# Nanobody design against the putative pre-16S rRNA nuclease of Lactobacillus acidophilus

Target sequence: MRLLGLDVGSKTVGVAISDELGITAQKLETIQIDETKYNFGMRPLKKLVRQYDVDGFVLGLPKNMDGTSGNSVARSKAYGKRLEEKFNLPVYYSDERLTTIESRRVLIEDAGMHDRKKRKQVIDQMAAVLILQNYLDLHRKD

Starting nanobody, numbered sequentially along the chain: QVQLVETGGGLVQPGGSLRLSCTASGFRLIYFQVTWYRQAPGKQRELVAVIRPLSTDTNYTDSVRGRFTISRDNTKNMVYLQMNSLKPEDTAVYYCNVQGLGSWGQGTQVTVSS

Predicted structure:
């Protein structure tokens, strides 16, 4: 069973993929989008769904304390509805708590990566991966 | 510079044992999920074993469960794959992967042959 984890932003969608056993998540790619041109990245996603025989999607529901977190949740849910309509595949949501993501960011800093640019790249690449990994961990089948 | 290095591969007879090592420079492995993958000629890379960050929680693909053990030595900044009861079907290049880095090492060859 193959799942895509999606980190839906305003300008990009980060994509992660599970292994066939549903144990670990890996970064797959980043899709560029442009809401002003109605480009939501469905064509690249269609290629990935076919290539990997994808069985469903996992989207994050980011929470934070400013008003943009409300827009981020609404964006994720709207994107999920587009996915259901386009692919007729299940869409699952993973509750992204700030403490979980911030704990991984702190751990990356503690890991001895002192180059700020490299650290930012690793953190940015991790978002979709952590969304999918958290889902896999919570739905682990022993 | 962030690098992953796999070592410990070799030629071994069926039923033999090898211990693979994965080390990283420029950061501490304990904070990351580490996975061993393998790739035989003409086949796709496949999951072998995984170890969670900051823990000893592990998992394995069914074909190696009970024969292979993934472990971590935090004082040496290393992750190991102990491979026992090796079979010809285990012949492959073995790679370690650190979740979030987006790159792979060169791998280490394991050949199980009589």
């Amino acid at each position: 069973m193959r799942l895509l984890g999606l980190d839906v932003g305003s300008k990009t969608v980060g994509v992660a993929i599970s292994d066939e056993l549903g144990i670990t998540a890996q970064k797959l790619e980043t899709i560029q989008i442009d809401e002003t041109k109605y480009n939501f990245g469905m064509r690249p996603l269609k290629k990935l769904v076919r290539q990997y025989d994808v069985d469903g999607f996992v989207l994050g529901l980011p929470k934070n304390m400013d008003g943009t977190s409300g827009n981020s949740v609404a964006r994720s849910k709207a994107y999920g509805k587009r996915l259901e309509e386009k692919f007729n595949l299940p869409v699952y949501y993973s509750d992204e708590r700030l403490t979980t993501i911030e704990s991984r960011r702190v751990l990356i800093e503690d890991a001895g990566m002192h180059d700020r640019k490299k650290r930012k790249q690793v953190i940015d690449q991790m978002a979709a991966v952590l969304i999918l990994q958290n889902y896999l961990d919570l739905h682990r089948k022993d | 510079q962030v690098q992953l290095v796999e070592t410990g591969g070799g030629l071994v007879q069926p039923g033999g044992s090898l211990r693979l090592s994965c080390t990283a420079s420029g950061f501490r492995l304990i904070y990351f999920q580490v996975t061993w993958y393998r790739q035989a000629p003409g086949k796709q890379r496949e999951l072998v074993a995984v170890i969670r960050p900051l823990s000893t929680d592990t998992n394995y693909t069914d074909s190696v469960r009970g024969r292979f053990t993934i472990s971590r030595d935090n004082t040496k900044n290393m992750v190991y794959l102990q491979m026992n009861s090796l079979k010809p079907e285990d012949t492959a290049v073995y790679y370690c992967n650190v979740q979030g880095l987006g790159s792979w090492g060169q791998g280490t060859q394991v050949t199980v042959s009589s």

All structures and binding effects here are computed predictions, and none has been measured.

## 1. Q99R

Binder Q99, in CDR3, hydrogen-bonds to target Q133 and the backbone of A25, and rests against V129. The predicted effect of arginine here is strongly negative, so the starting design remains the incumbent, the best so far.

The model cannot place this variant reliably. A longer, positive side chain may fit poorly in a site close to target R104.

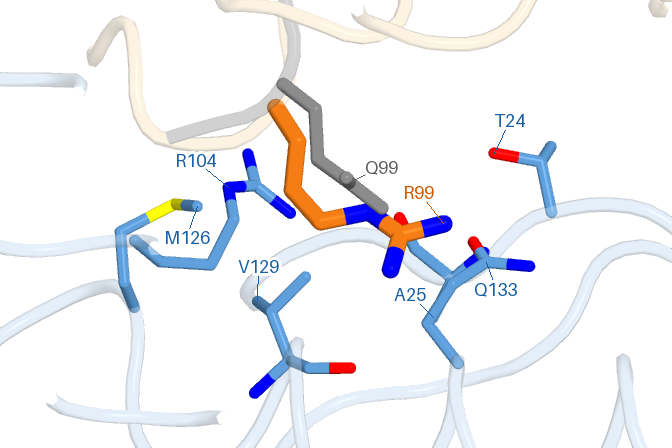
Q99R overlaid on the starting pose near target A25, R104, V129 and Q133, with the old side chain gray, the new one orange and target residues blue. Only one of the repeated predictions is pictured each time, with dashes for its possible hydrogen bonds; the text follows the consensus of the predictions, so the two can differ.

## 2. Y31N

In CDR1, Y31 lies against target L107, D110 and A111. Asparagine is expected to help, and this variant becomes the incumbent.

N31 still touches L107 and A111 and adds hydrogen bonds to the backbone of L107 and D110. Its short amide probably suits the exposed backbone where this target helix ends. Binder P53 also comes against target R104.

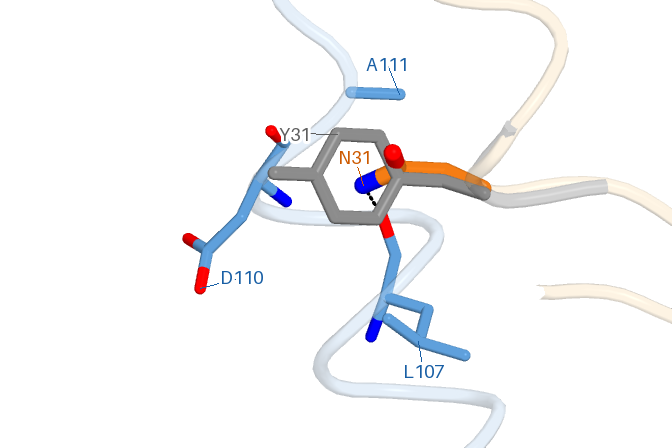
Y31N beside target L107, D110 and A111.

## 3. R28I + P53T + D57I

R28 in CDR1 hydrogen-bonds to the backbone of target D110 and A111. In CDR2, P53 touches target R104 and D57 forms a salt bridge with R140. With all three changed, the nanobody is far less likely to bind, by the model.

No dependable pose emerges. Isoleucine can supply neither a side-chain hydrogen bond nor a salt bridge, but the loss cannot be assigned to any one change.

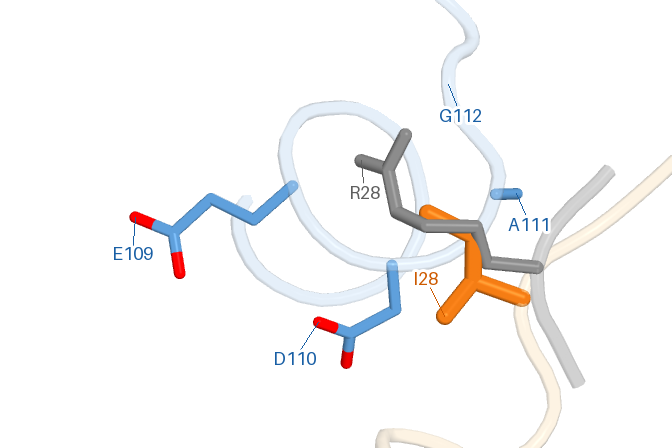
R28I near target D110, A111 and G112.

## 4. G102S

G102 in CDR3 has no consistent contact with the target. Serine is predicted to be tolerated, with no real gain, and the incumbent stays.

S102 only grazes target Q125, which suggests a peripheral position with room for a small side chain.

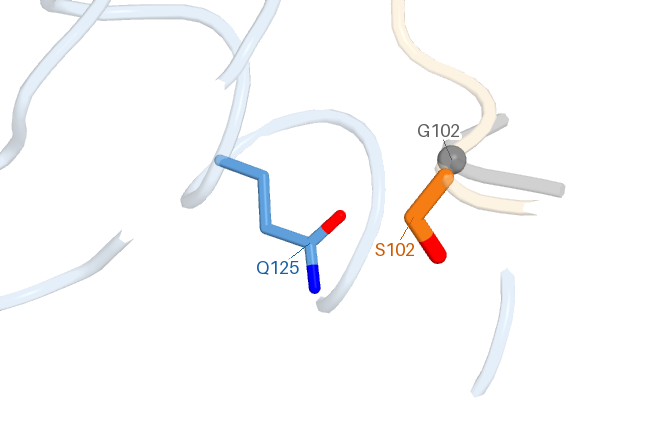
G102S next to target Q125.

## 5. G26V

G26 in CDR1 brushes the target loop at G112 and M113. With valine, the modelled interface deteriorates sharply.

The nanobody shifts, leaving V26 in faint contact with target D110. Binder R28 loses its hydrogen bonds to target D110 and A111, and N31 loses its bond to L107. Glycine may permit a backbone shape or a close approach that branched valine cannot.

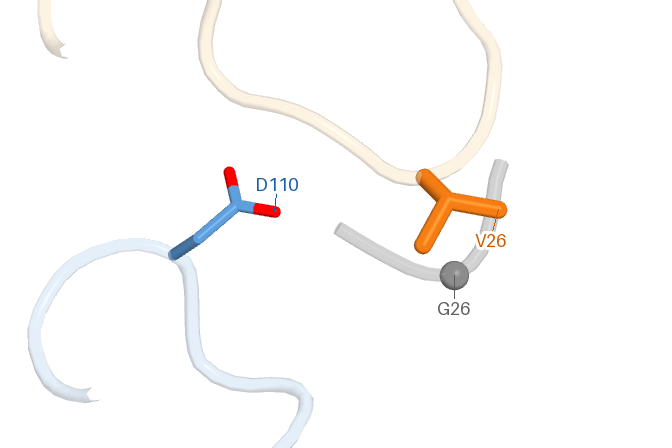
G26V near target D110.

## 6. R28D + N31Y + G100F

Binder R28 and N31 hydrogen-bond to the target backbone at L107, D110 and A111, while G100 in CDR3 only skims V122, Q125 and M126. The combined predicted effect is positive, and all three changes enter the incumbent, restoring the original Y31.

D28 keeps the backbone bond to target A111, Y31 leans on D110 and A111, and F100 settles against V122 and M126. Binder V98 and Q99 gain backbone hydrogen bonds with target Q26, although the salt bridge from binder D57 to R140 disappears. Covering a hydrophobic patch with phenylalanine is a plausible benefit, but this variant does not isolate it.

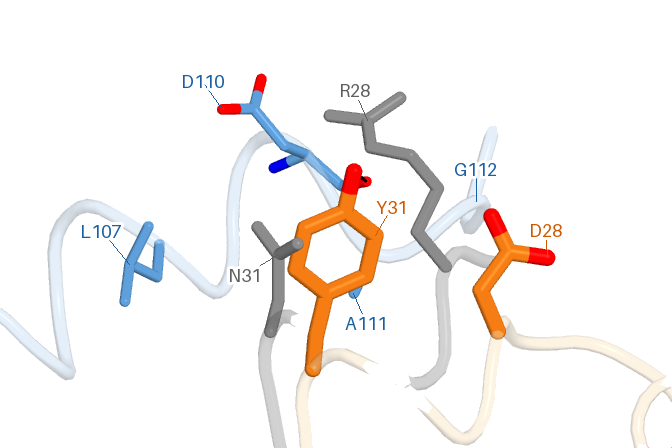
N31Y and R28D beside target L107, D110, A111 and G112.

## 7. Y31L + P53L + N97A

Y31 contacts target D110 and A111, P53 grazes R104, and N97 in CDR3 rests on Q26. Changing them together is expected to hurt, so the incumbent stands.

L53 reaches target L107, but L31 retains only A111 and A97 hardly meets Q26. Binder Q33 also loses its hydrogen bond to target Q133. The smaller side chains at 31 and 97 may loosen the fit, though their separate effects are unknown.

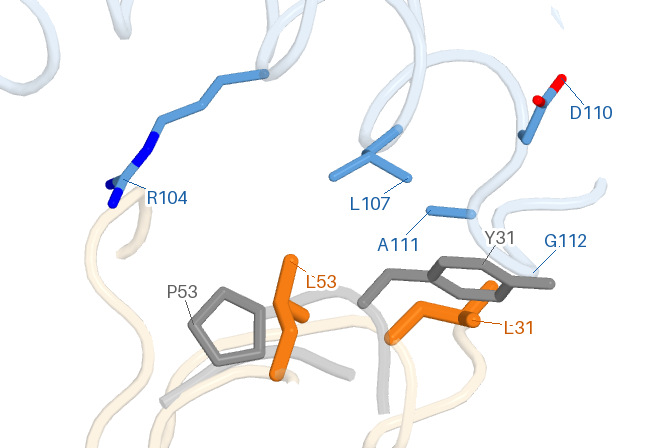
Y31L and P53L near target R104, L107, D110 and A111.

## 8. F27R + V50I + L101G

F27 in CDR1 sits against target M113, V50 in CDR2 lightly touches I23, and L101 in CDR3 makes a backbone hydrogen bond with Q26. This combination is predicted to be severely damaging.

The model finds no convincing placement. A charge beside nonpolar M113 could be responsible, as could a more flexible CDR3 or crowding at position 50.

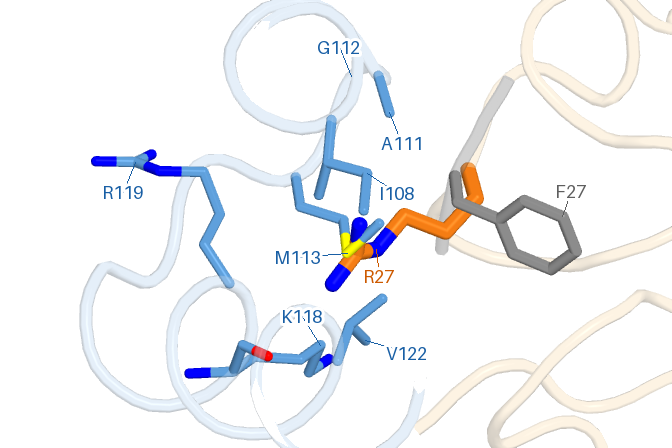
F27R overlaid on the incumbent's pose near target I108, M113, K118 and V122.

## 9. Q99E

Binder Q99 now hydrogen-bonds to target A25, Q26, K27 and Q133, and lies against M126 and V129. With glutamate, the modelled interface improves, giving a new incumbent.

E99 keeps the backbone bonds with target Q26 and K27 and the contact with M126. It gives up A25, V129 and Q133 but forms a salt bridge with R104. Glutamate is about the size of glutamine, so the added charge is the likely benefit, consistent with the poor prediction for arginine here. Binder F32 also reaches target V122.

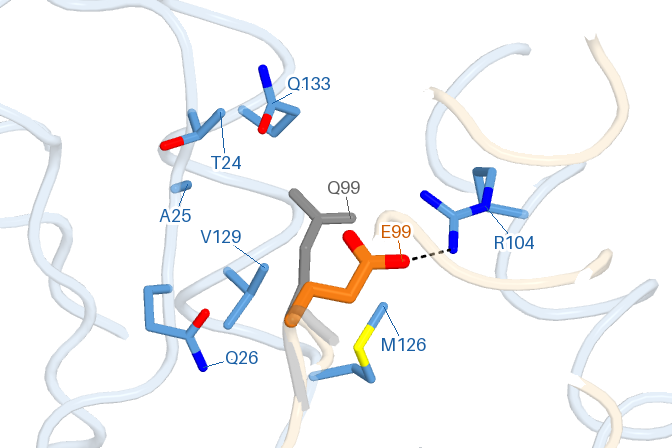
Q99E among target Q26, R104, M126 and Q133.

## 10. F32A

F32 in CDR1 nestles among target I108, G112, M113 and V122. The alanine variant is less likely to bind, by the model.

A32 makes only a glancing contact with target R104. Binder F27 picks up I108 and G112, but apparently cannot make up for the missing ring on this hydrophobic patch.

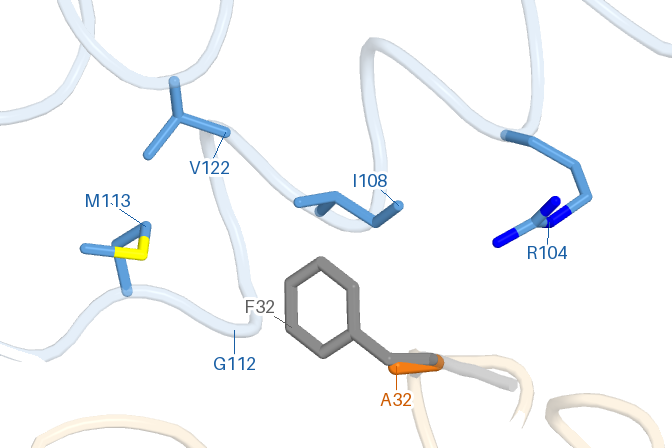
F32A with target R104, I108, M113 and V122.

## 11. F32Y

Tyrosine adds a hydroxyl to the binder ring that contacts target I108, G112, M113 and V122. The predicted effect is large and negative.

The nanobody adopts another pose, with Y32 against target K27. The original site probably lacks the room or a polar partner for the hydroxyl, so being aromatic is not enough.

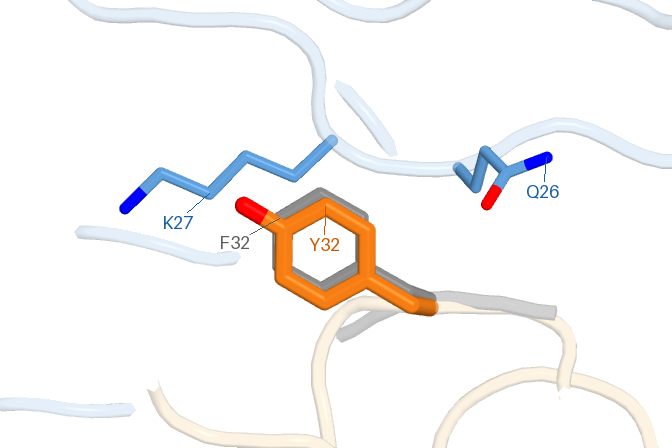
F32Y near target Q26 and K27, with the incumbent superimposed on the variant.

## 12. F100P

Binder F100 covers target M113, V122 and M126. Proline is predicted to be damaging and is not kept.

P100 still finds nonpolar partners in target I108, M126, V129 and L130, but leaves M113 and V122. Binder F32 also loses V122, and N97 loses Q26. Proline may reshape CDR3 and break up the shared packing of the phenylalanines at 32 and 100.

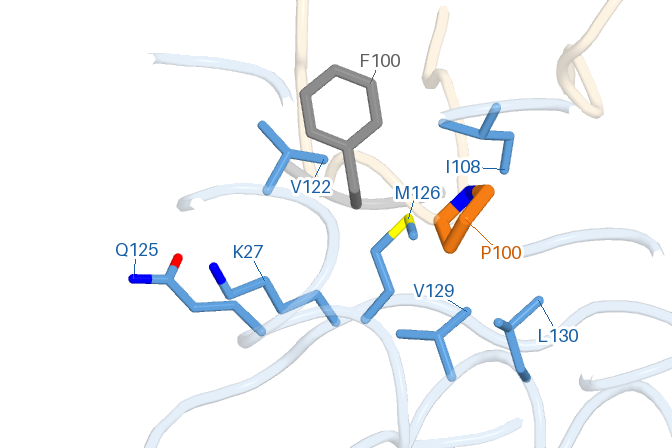
F100P among target I108, V122, M126, V129 and L130.

## 13. D28L

Binder D28 has a backbone hydrogen bond with target G112 and also bonds to H114. Leucine leaves predicted binding about the same, and the incumbent keeps D28.

L28 bonds through its backbone to target A111 and rests on A111 and G112. Backbone bonding does not require a particular side chain, and the new packing may offset the lost H114 bond.

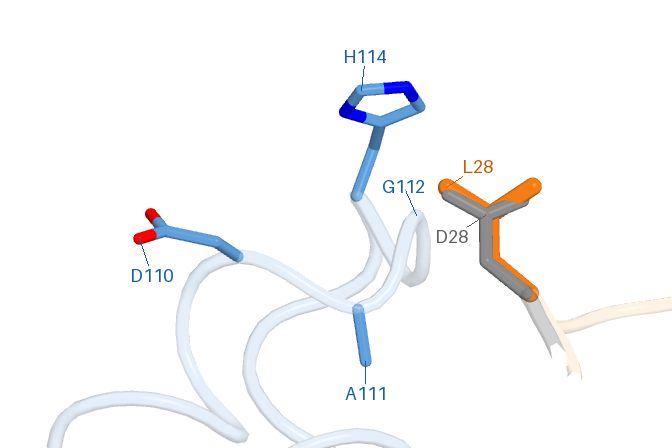
D28L beside target A111, G112 and H114.

## 14. F27Y + F32Y + R52P

F27 touches target M113, F32 occupies the patch around I108 and V122, and R52 in CDR2 forms a salt bridge with D137 while lying near positive R140. These changes are expected to hurt badly.

In a different pose, Y27 has no lasting contact, Y32 meets target K27, and P52 just reaches T24. F32Y alone produces a similar outcome, so little can be inferred about the other two changes.

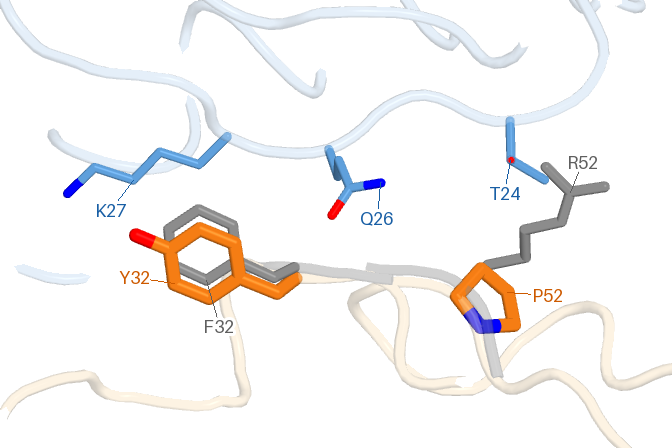
F32Y and R52P near target T24, Q26 and K27, with the incumbent superimposed on the variant.

## 15. E99V

Binder E99 pairs with target R104, touches M126 and makes backbone bonds with Q26 and K27. Valine makes the nanobody much less likely to bind, by the model.

No reliable pose is found. Charge loss is unlikely to be the whole reason, since neutral glutamine supports a pose. Short, branched valine also lacks the reach and polar tip that glutamine and glutamate share.

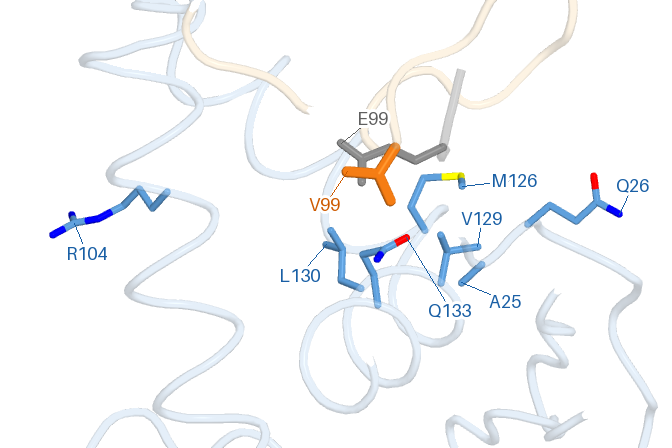
E99V near target Q26, R104, M126 and Q133.

## 16. F32P

Proline replaces the binder phenylalanine lying against target I108, G112, M113 and V122. The modelled interface deteriorates, and the incumbent is unchanged.

Like alanine, P32 only brushes target R104, and binder E99 loses its contact with M126. Proline is probably too small to cover the patch and may also constrain CDR1.

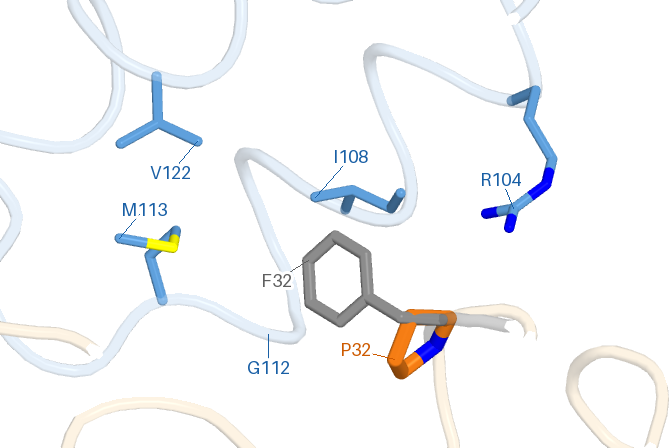
F32P with target R104, I108, M113 and V122.

## The best design and what the target wants

The best design is variant 9, which differs from the start by R28D + Q99E + G100F. Its interface is confidently modelled, and it is far more likely to bind, by the model, than the starting nanobody.

Final sequence: QVQLVETGGGLVQPGGSLRLSCTASGFDLIYFQVTWYRQAPGKQRELVAVIRPLSTDTNYTDSVRGRFTISRDNTKNMVYLQMNSLKPEDTAVYYCNVEFLGSWGQGTQVTVSS

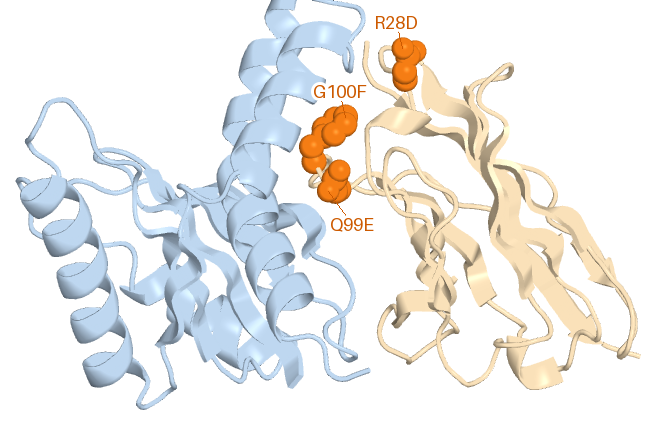
The final complex, with the target pale blue, the binder pale orange and side chains that differ from the start as orange spheres.

The predictions favor phenylalanines at binder positions 32 and 100, covering the hydrophobic surface of target I108, M113, V122 and M126. Position 99 does best with glutamate, which pairs with target R104 while the CDR3 backbone bonds along the strand at Q26 and K27.

Binder F27 on target M113, Q33 with Q133, R52 with D137, and L47 against I23 and T24 support this core, though none is changed alone. There is more freedom at 28, which accepts aspartate or leucine, and at 102, which accepts glycine or serine. Asparagine at 31 is favored over tyrosine in the starting design but is untested in the final one.

The predictions argue most strongly against arginine or valine at 99, tyrosine at 32 and valine in place of G26. They also disfavor alanine or proline at 32 and proline at 100.